Antibody Fv design against an Enterococcus KTSC domain-containing protein

Target sequence: MRMTPVKSSFLSAFGYDRDSKELCVVFPSGAYTHSGVPQNIYEGLSTAQSKDFFYRRHIAQYPIRKEN

Starting Fv, heavy (HC) and light (LC) variable domains: VH: QVQLVQSEAEVKKPGSSVKVSCKASGGTFSSNVVSWVRQAPGQGLEWMGGILALFGDANYAQKFQGRVTITADKSTSTAYMELSSLRSEDTAVYYCARESDDLSDLSLITLAYWGQGTLVTVSS VL: DIQMTQSPSSLSASVGDRVTITCRASQSINNNLNWYQQKPGKAPKLLIYAADNLQSGVPSRFSGSGSGTDFTLTISSLQPEDFATYYCQQSNNFPLTFGQGTKVEIK

Computed backbone of the complex, before any changes:
């Protein structure tokens, strides 16, 4: 999974695996993985001007686990 | 409609700490950033930090790093700012401010909703 | 940190005047620039977001323009209630930073 950096944000990076439908996000508190994220939602995140805002509104509700 | 209500003004001695509360009503609390902005008498606005309550993540301006702690309680929809080792130059009005719910097309942190401000006076 | 420099620091104007306030960022912030109005004893009020978008409930005499490093707030015909201090603020990078303010006073 390749990680894309994000500026000016609590979200500092994100990455997506098309095959597993998993989205990894990095915050100051750690890395988290959301399951079952449709590709169009990932594409919305990657093109959003505020990735923080897009994440919080559209992605935060998907099942989540914290990575170690 | 979003409303932010802050705790009452305080008078503090140098070297002590202050904890200001900001209770939010209306809108979604946990997924919106709450910022703390202060304004010393006759001076401009200064962002101190902000919190995303979703995971308890806070970001601080470097000037305040080590002296400020910003927290949130999702169950009460309340954010807190605690400033320690107070000095006379920390005398200011402290505002909480929250970003808009409705800027999905235009994607930046705005300070759309503001609390009434809390005057903290530091004097010996 | 991104430094925001407003010009002028203060100005005197009459009701009906066209007022222009500029804001310069120390590096490109794209369109991640907001404008606020603050009256004495009151919390700031959001006027313009993302450089040129008028916040709901703000009179149409207010407008914003610019991108990159140079931004402008314009009041097309100054009204008595517009005498206040105006701040720009960038949200391209943490920490969020404000300009030093522009005080608009009655002539």
């Amino acid at each position: 999974m390749r990680m894309t950096p994000v500026k000016s944000s609590f979200l500092s990076a994100f990455g997506y695996d098309r095959d597993s439908k998993e989205l990894c996000v990095v915050f100051p508190s750690g890395a988290y993985t959301h399951s079952g994220v449709p590709q169009n939602i990932y594409e919305g995140l990657s093109t959003a001007q505020s990735k923080d805002f897009f994440y919080r509104r559209h992605i935060a509700q998907y099942p989540i686990r914290k990575e170690n | 409609q979003v409303q932010l209500v802050q705790s009452e003004a305080e008078v503090k001695k140098p070297g002590s700490s202050v904890k200001v509360s900001c209770k939010a009503s209306g809108g979604t609390f946990s997924s919106n950033v709450v910022s703390w902005v202060r304004q010393a008498p006759g001076q401009g606005l200064e962002w101190m930090g902000g919190i995303l309550a979703l995971f308890g993540d806070a970001n601080y301006a470097q000037k305040f790093q080590g002296r400020v702690t910003i927290t949130a309680d999702k169950s009460t929809s309340t954010a807190y700012m605690e400033l320690s080792s107070l000095r006379s130059e920390d005398t200011a009005v402290y505002y909480c401010a929250r970003e808009s719910d409705d800027l999905s097309d235009l994607s930046l942190i705005t300070l759309a909703y503001w609390g009434q401000g809390t005057l903290v006076t530091v004097s010996s | 940190d991104i430094q925001m420099t407003q010009s002028p620091s203060s100005l005197s104007a009459s009701v009906g005047d066209r007022v222009t306030i500029t804001c310069r960022a120390s590096q490109s912030i794209n369109n991640n620039l907001n404008w606020y109005q603050q009256k004495p004893g009151k919390a700031p009020k959001l006027l313009i977001y993302a450089a040129d978008n008028l916040q709901s409930g703000v009179p149409s005499r207010f407008s914003g323009s610019g991108s990159g490093t140079d931004f402008t707030l314009t009041i097309s015909s100054l009204q008595p209630e517009d005498f206040a201090t105006y701040y720009c603020q960038q949200s391209n990078n943490f920490p969020l930073t404000f300009g030093q303010g522009t005080k608009v006073e009655i002539k």

The site combines a target helix (Tyr55, Arg56, Arg57), strand residues (Phe27, Tyr32, Ile64) and loops (Ser9, Phe10, Pro28, Ser29). The starting Fv meets it with all three HC CDRs and CDR-L3. Numbering is sequential along each chain. Binder residues are marked HC or LC, and unmarked residues belong to the target.

All structures and outcomes here come from computer prediction, not from experiment. Each mutant is built from and compared with the parent sequence, meaning the best design up to that point.

Mutant 1. HC Phe55→Ile + HC Asp102→Pro is predicted to be strongly deleterious. The mutant cannot be placed reliably on the target. In the parent, HC Phe55 of CDR-H2 lies against Phe27, Tyr32, Tyr55 and Ile64, while HC Asp102 only grazes Arg57. Isoleucine may fill that hydrophobic patch poorly, and proline may distort CDR-H3.

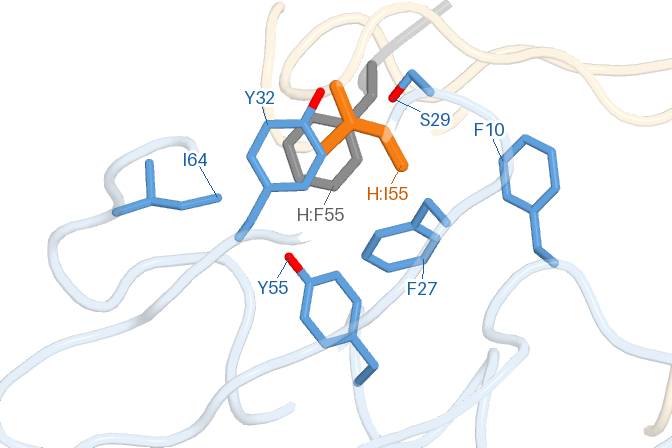
HC Phe55→Ile, old side chain in gray and new in orange, with target Phe27, Tyr32, Tyr55 and Ile64 in blue. Only one of the repeated predictions is pictured each time, with dashes for its possible hydrogen bonds; the text counts only contacts that most of the models share.

Mutant 2. With HC Val33→Tyr + HC Leu103→Phe, predicted binding is much weaker. No dependable complex emerges. Parental HC Val33 of CDR-H1 rests on Phe10, and HC Leu103 brushes Phe53. Both replacements are larger, so crowding is a possible cause.

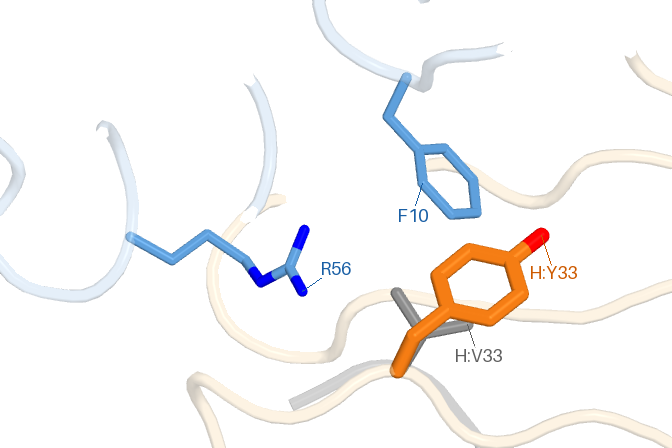
HC Val33→Tyr, overlaid on the parent's pose, with Phe10 and Arg56.

Mutant 3. HC Leu108→Asp + HC Ala112→Gly is predicted to be beneficial. In CDR-H3, a leucine that hardly reaches Ser50 gives way to an aspartate that hydrogen-bonds to it, contacts Phe53 and forms a salt bridge with Arg56. HC position 112 has no stable target contact either way. HC Asp105 gains a hydrogen bond to His58, while HC Ser31 loses its backbone bond to Arg56. The new charge pairing is the likeliest source of the gain. This mutant becomes the parent sequence.

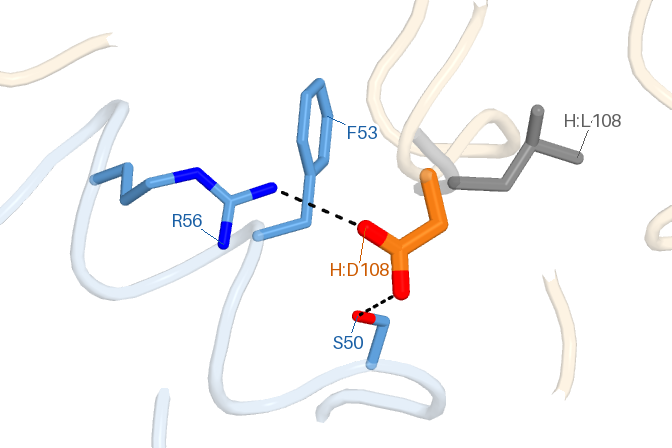
HC Leu108→Asp with Ser50, Phe53 and Arg56, the earlier binder overlaid on the mutant's pose.

Mutant 4. Predicted binding is much weaker for HC Ser31→Asn + HC Phe55→Trp. HC Asn31 makes a backbone hydrogen bond to Arg57, where the serine only skimmed Arg56 and Ala60. HC Trp55 keeps Phe27, Tyr32 and Ile64 but loses Tyr55, and HC Glu99 lies less closely against Arg56. The indole may be the wrong shape for this patch.

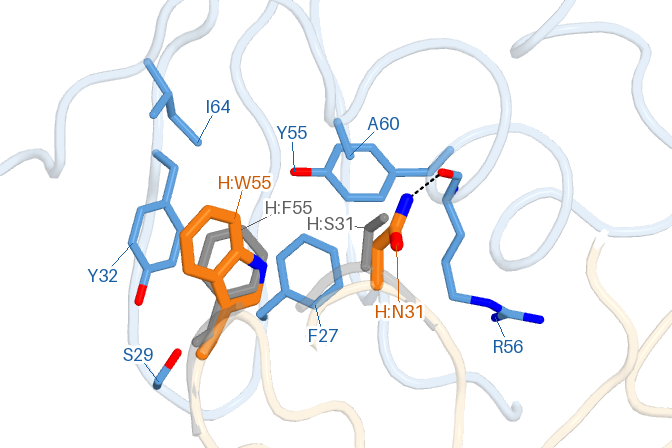
HC Phe55→Trp and HC Ser31→Asn with Phe27, Tyr32, Tyr55, Arg56 and Ile64.

Mutant 5. HC Leu54→Ile + HC Asp108→Leu is predicted to be deleterious. HC Ile54 settles against Ala60, which the leucine only approached. Restoring HC Leu108 removes the Arg56 salt bridge and Ser50 hydrogen bond, leaving faint contacts with Ser8, Ser9 and Ser50. The bond from HC Asp105 to His58 also goes. This supports the value of HC Asp108, although the isoleucine may contribute to the loss.

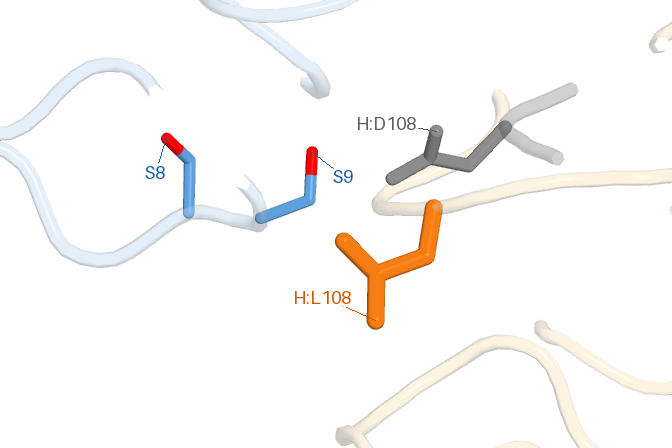
HC Asp108→Leu with Ser8 and Ser9, the earlier binder overlaid on the mutant's pose.

Mutant 6. HC Leu52→Phe + HC Asp105→Glu gives stronger predicted binding. HC Leu52 contacts Phe10 and Arg56, and the phenylalanine extends this to Phe27 and Tyr55, plausibly filling the aromatic patch better. HC Glu105 keeps the His58 hydrogen bond but gives up the aspartate's salt bridge with Arg57. Backbone hydrogen bonds appear from HC Ser31 to Arg57 and from HC Leu106 to Gln49, though HC Arg98 moves near the like-charged Arg57. Both substitutions are carried forward.

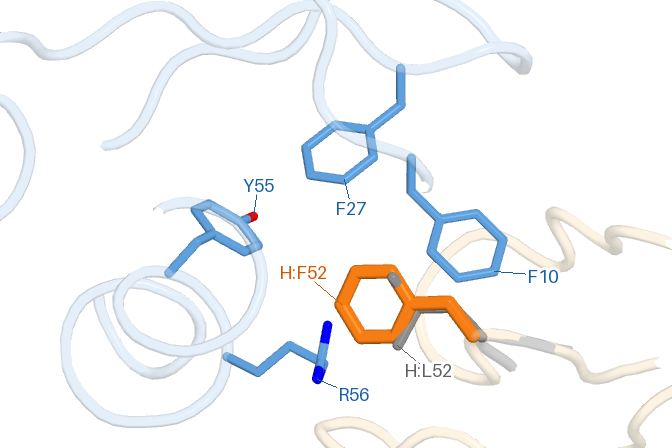
HC Leu52→Phe with Phe10, Phe27, Tyr55 and Arg56.

Mutant 7. HC Asp57→Ser + LC Phe94→Leu is predicted to be highly deleterious. The modelled binding mode becomes uncertain. In the parent, HC Asp57 lies against Phe10 and Pro28 and hydrogen-bonds to both the side chain and backbone of Ser29, while LC Phe94 covers Ser9 and Phe10. Shrinking both probably loosens the hold on these loops.

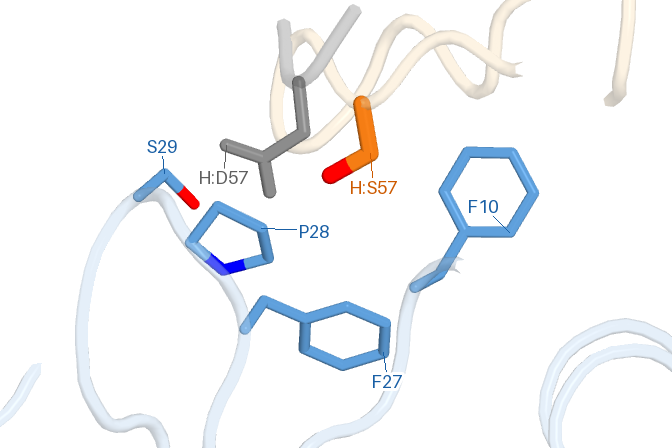
HC Asp57→Ser with Phe10, Phe27, Pro28 and Ser29.

Mutant 8. For HC Asn32→Gln + HC Ser107→Phe, predicted binding falls sharply. No trustworthy placement is found. Parental HC Asn32 hydrogen-bonds to Arg57, and HC Ser107 sits at the edge of Ser50 and Phe53. The longer amide may miss its partner, or the ring may lack room.

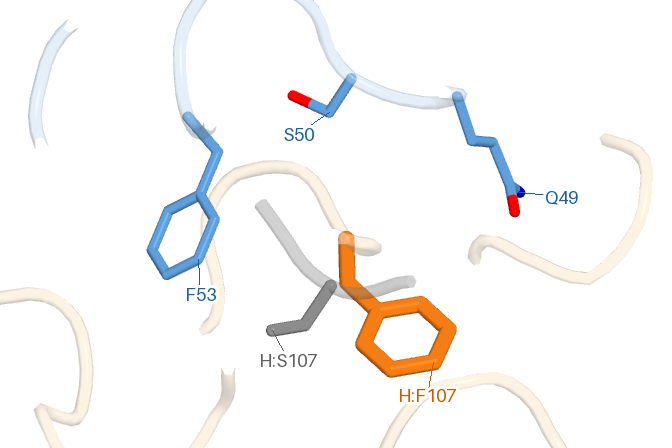
HC Ser107→Phe with Gln49, Ser50 and Phe53.

Mutant 9. HC Ala58→Val + HC Ile109→Lys is predicted to be roughly neutral. HC position 58 stays marginal to Phe10. HC Lys109 hydrogen-bonds to Ser9, replacing the isoleucine's slight contact with Arg56. HC Val33 gains contact with Phe10, HC Glu105 switches from His58 to Gln49, and HC Ser31 loses its bond to Arg57. The gains and losses appear to cancel, and the parent sequence is retained.

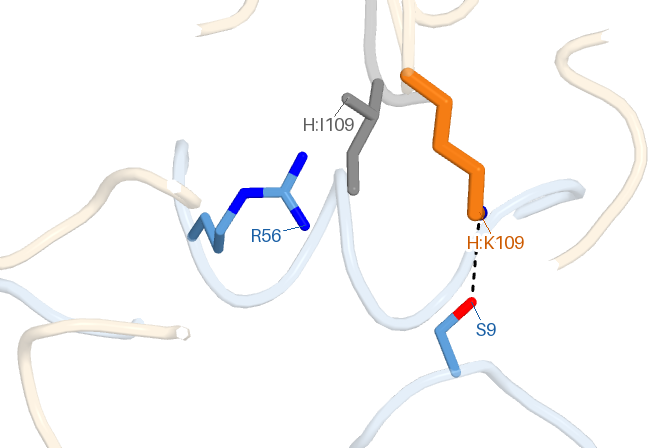
HC Ile109→Lys with Ser9 and Arg56.

Mutant 10. HC Leu54→Val + HC Leu106→Ile makes predicted binding far weaker. The complex is no longer modelled convincingly. Parental HC Leu54 lightly meets Tyr55 and Ala60, and HC Leu106 lies against Gln49 and bonds to it through the backbone. These modest contacts do not explain so large a drop, though the new β-branched side chains might alter loop shape.

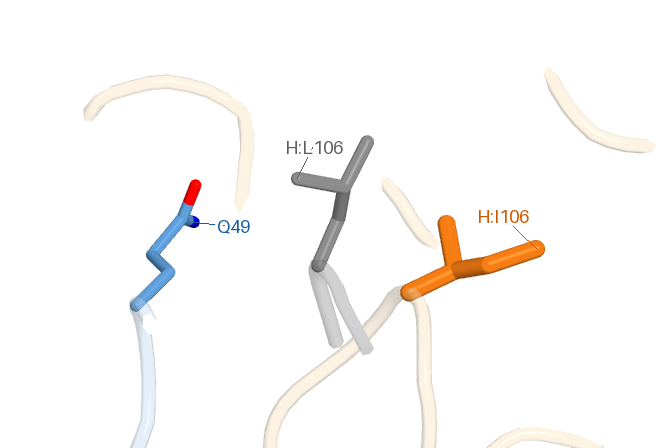
HC Leu106→Ile, overlaid on the parent's pose, with Gln49.

Mutant 11. A strongly deleterious effect is predicted for HC Phe52→Leu + HC Phe55→Leu. HC Leu52 retains only Arg56, losing Phe10, Phe27 and Tyr55. HC Leu55 keeps Phe27 and Tyr32 but loses Tyr55 and Ile64. HC Val33 picks up Phe10, yet the smaller side chains apparently leave the patch underfilled.

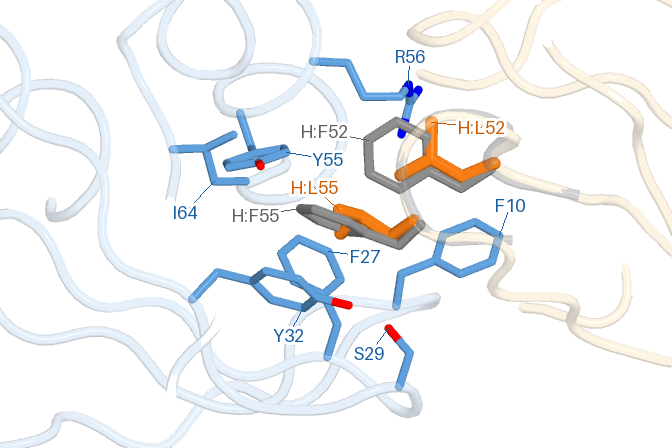
HC Phe52→Leu and HC Phe55→Leu with Phe10, Phe27, Tyr32, Tyr55, Arg56 and Ile64.

Mutant 12. Predicted binding is weaker with HC Asp101→Thr + LC Phe94→Ile. HC Thr101 forms a backbone hydrogen bond to Arg57, which the aspartate scarcely reached, but HC Ser31 and HC Asn32 lose their bonds to that arginine. LC Ile94 keeps Ser9 and loses Phe10. Either the missing ring contact or the rearrangement around Arg57 could be responsible.

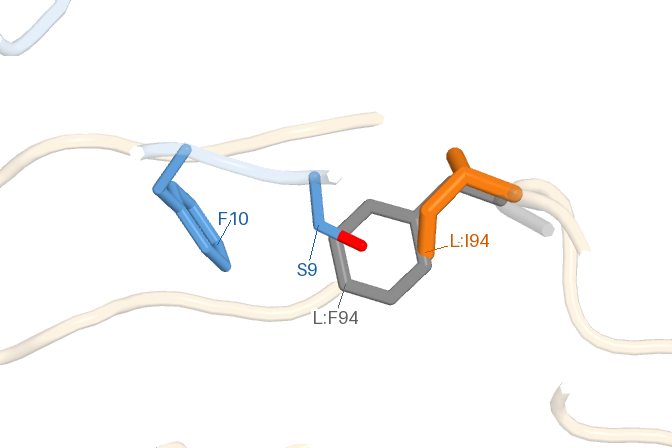
LC Phe94→Ile with Ser9 and Phe10.

Mutant 13. HC Phe55→Tyr + HC Asp102→Tyr is predicted to be severely deleterious. The mutant has no well-defined position on the target. HC Asp102 has no lasting contact in the parent, so suspicion falls on HC Tyr55, whose hydroxyl may not fit among Phe27, Tyr32, Tyr55 and Ile64. An effect on CDR-H3 shape remains possible.

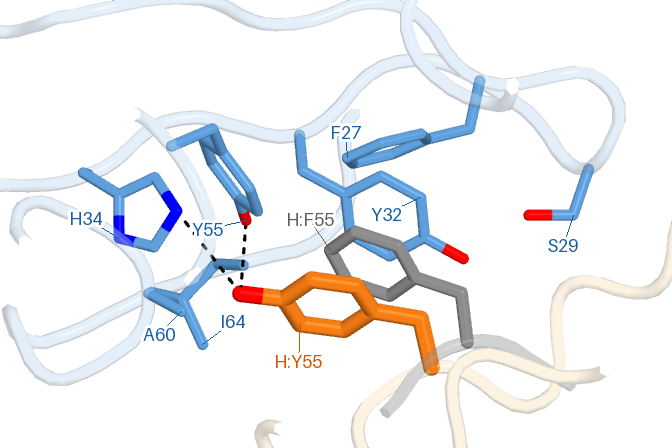
HC Phe55→Tyr with Phe27, Tyr32, His34, Tyr55 and Ile64.

Mutant 14. With HC Leu54→Met + HC Ser104→Lys, predicted binding is stronger. HC Met54 firms up the leucine's slight contact with Ala60, while HC Lys104 loses the serine's faint contact with Phe53. HC Leu106 now rests on Phe53 and HC Arg98 leaves Arg57, although HC Glu105 loses its His58 bond. HC Ile54 also reached Ala60 in mutant 5, so that contact does not guarantee a gain, and relief of charge repulsion may help here. This mutant becomes the parent sequence.

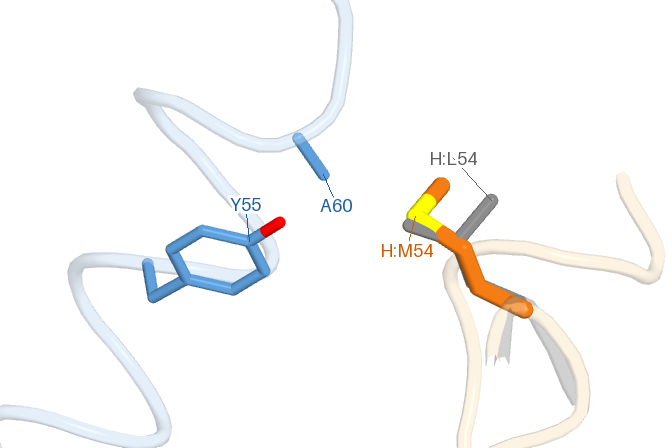
HC Leu54→Met with Tyr55 and Ala60.

Mutant 15. HC Asn32→Tyr + HC Ile109→Tyr is predicted to be deleterious. HC Tyr32 lies against Arg57 but loses the asparagine's hydrogen bond. HC Tyr109 contacts Phe10 and hydrogen-bonds to Asp52 and Arg56, where the isoleucine only brushed Arg56. The added contacts do not account for the result, but the lost bond to Arg57 might.

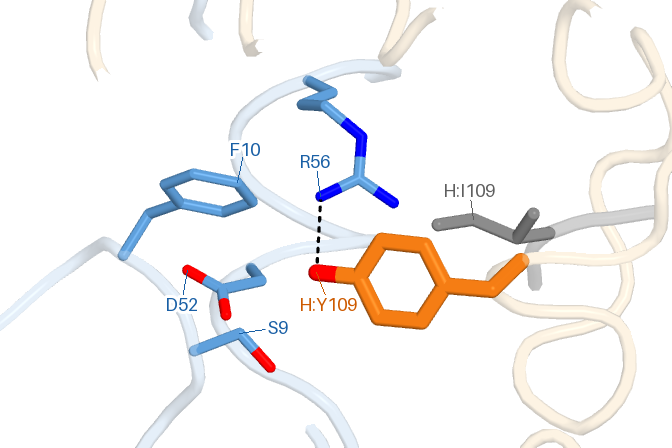
HC Ile109→Tyr with Ser9, Phe10, Asp52 and Arg56.

Mutant 16. HC Glu99→Gly + HC Asp108→Gly leaves predicted binding much weaker. No credible complex is obtained. The substitutions remove the salt bridges from HC Glu99 to Arg56 and Arg57 and from HC Asp108 to Arg56, along with the latter's hydrogen bond to Ser50. Lost charge pairing is the probable cause, and the glycines may also loosen CDR-H3.

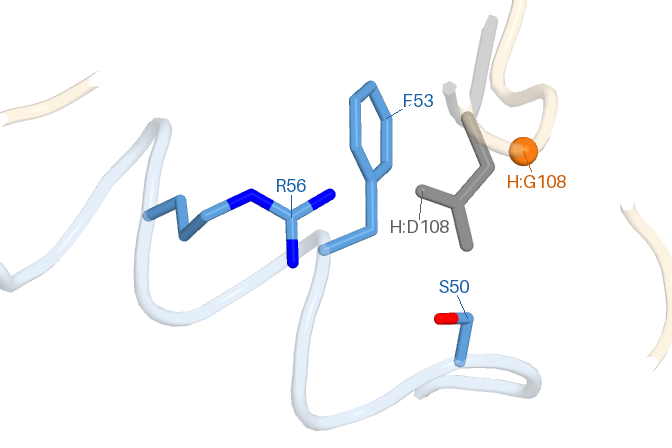
HC Asp108→Gly, overlaid on the parent's pose, with Ser50, Phe53 and Arg56.

The best design is mutant 14, which carries HC Leu52→Phe + HC Leu54→Met + HC Ser104→Lys + HC Asp105→Glu + HC Leu108→Asp + HC Ala112→Gly. Its predicted binding is much stronger than that of the starting Fv, with moderate confidence in the modelled interface.

Final Fv sequence: VH: QVQLVQSEAEVKKPGSSVKVSCKASGGTFSSNVVSWVRQAPGQGLEWMGGIFAMFGDANYAQKFQGRVTITADKSTSTAYMELSSLRSEDTAVYYCARESDDLKELSDITLGYWGQGTLVTVSS VL: DIQMTQSPSSLSASVGDRVTITCRASQSINNNLNWYQQKPGKAPKLLIYAADNLQSGVPSRFSGSGSGTDFTLTISSLQPEDFATYYCQQSNNFPLTFGQGTKVEIK

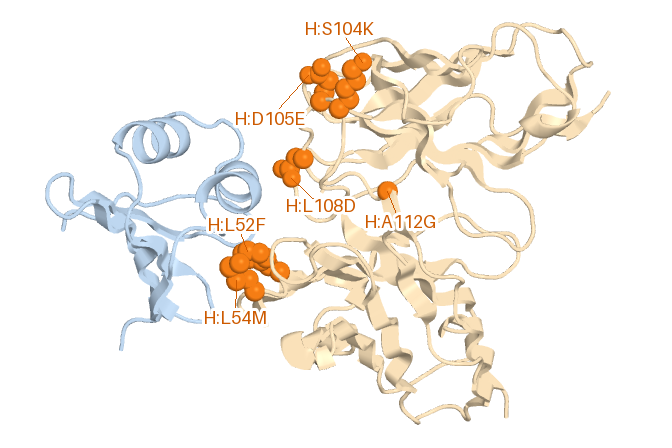
The final complex, target in pale blue and binder in pale orange, with side chains that differ from the start as orange spheres.

The predictions favor a binder that covers the target's aromatic patch and pairs with its helical arginines. Because substitutions come in pairs, preferences at single positions are inferences. Phenylalanines at HC 52 and HC 55 suit the surface formed by Phe10, Phe27, Tyr32, Tyr55 and Ile64, with HC Met54 alongside at Ala60. Acidic HC Glu99 and HC Asp108 suit Arg56, the former also reaching Arg57 and the latter Ser50. HC Asn32 supplies a short polar partner for Arg57, HC Asp57 holds Ser29, LC Phe94 covers Ser9 and Phe10, and HC Leu106 meets Phe53.

The predictions argue against replacing HC Phe55, since every mutant with Ile, Leu, Trp or Tyr there fares far worse. They also disfavor removing the acids at HC 99 and HC 108, shrinking HC Asp57 or LC Phe94, and adding bulky rings at HC 32, 33, 103, 107 or 109, even where a ring brings new contacts.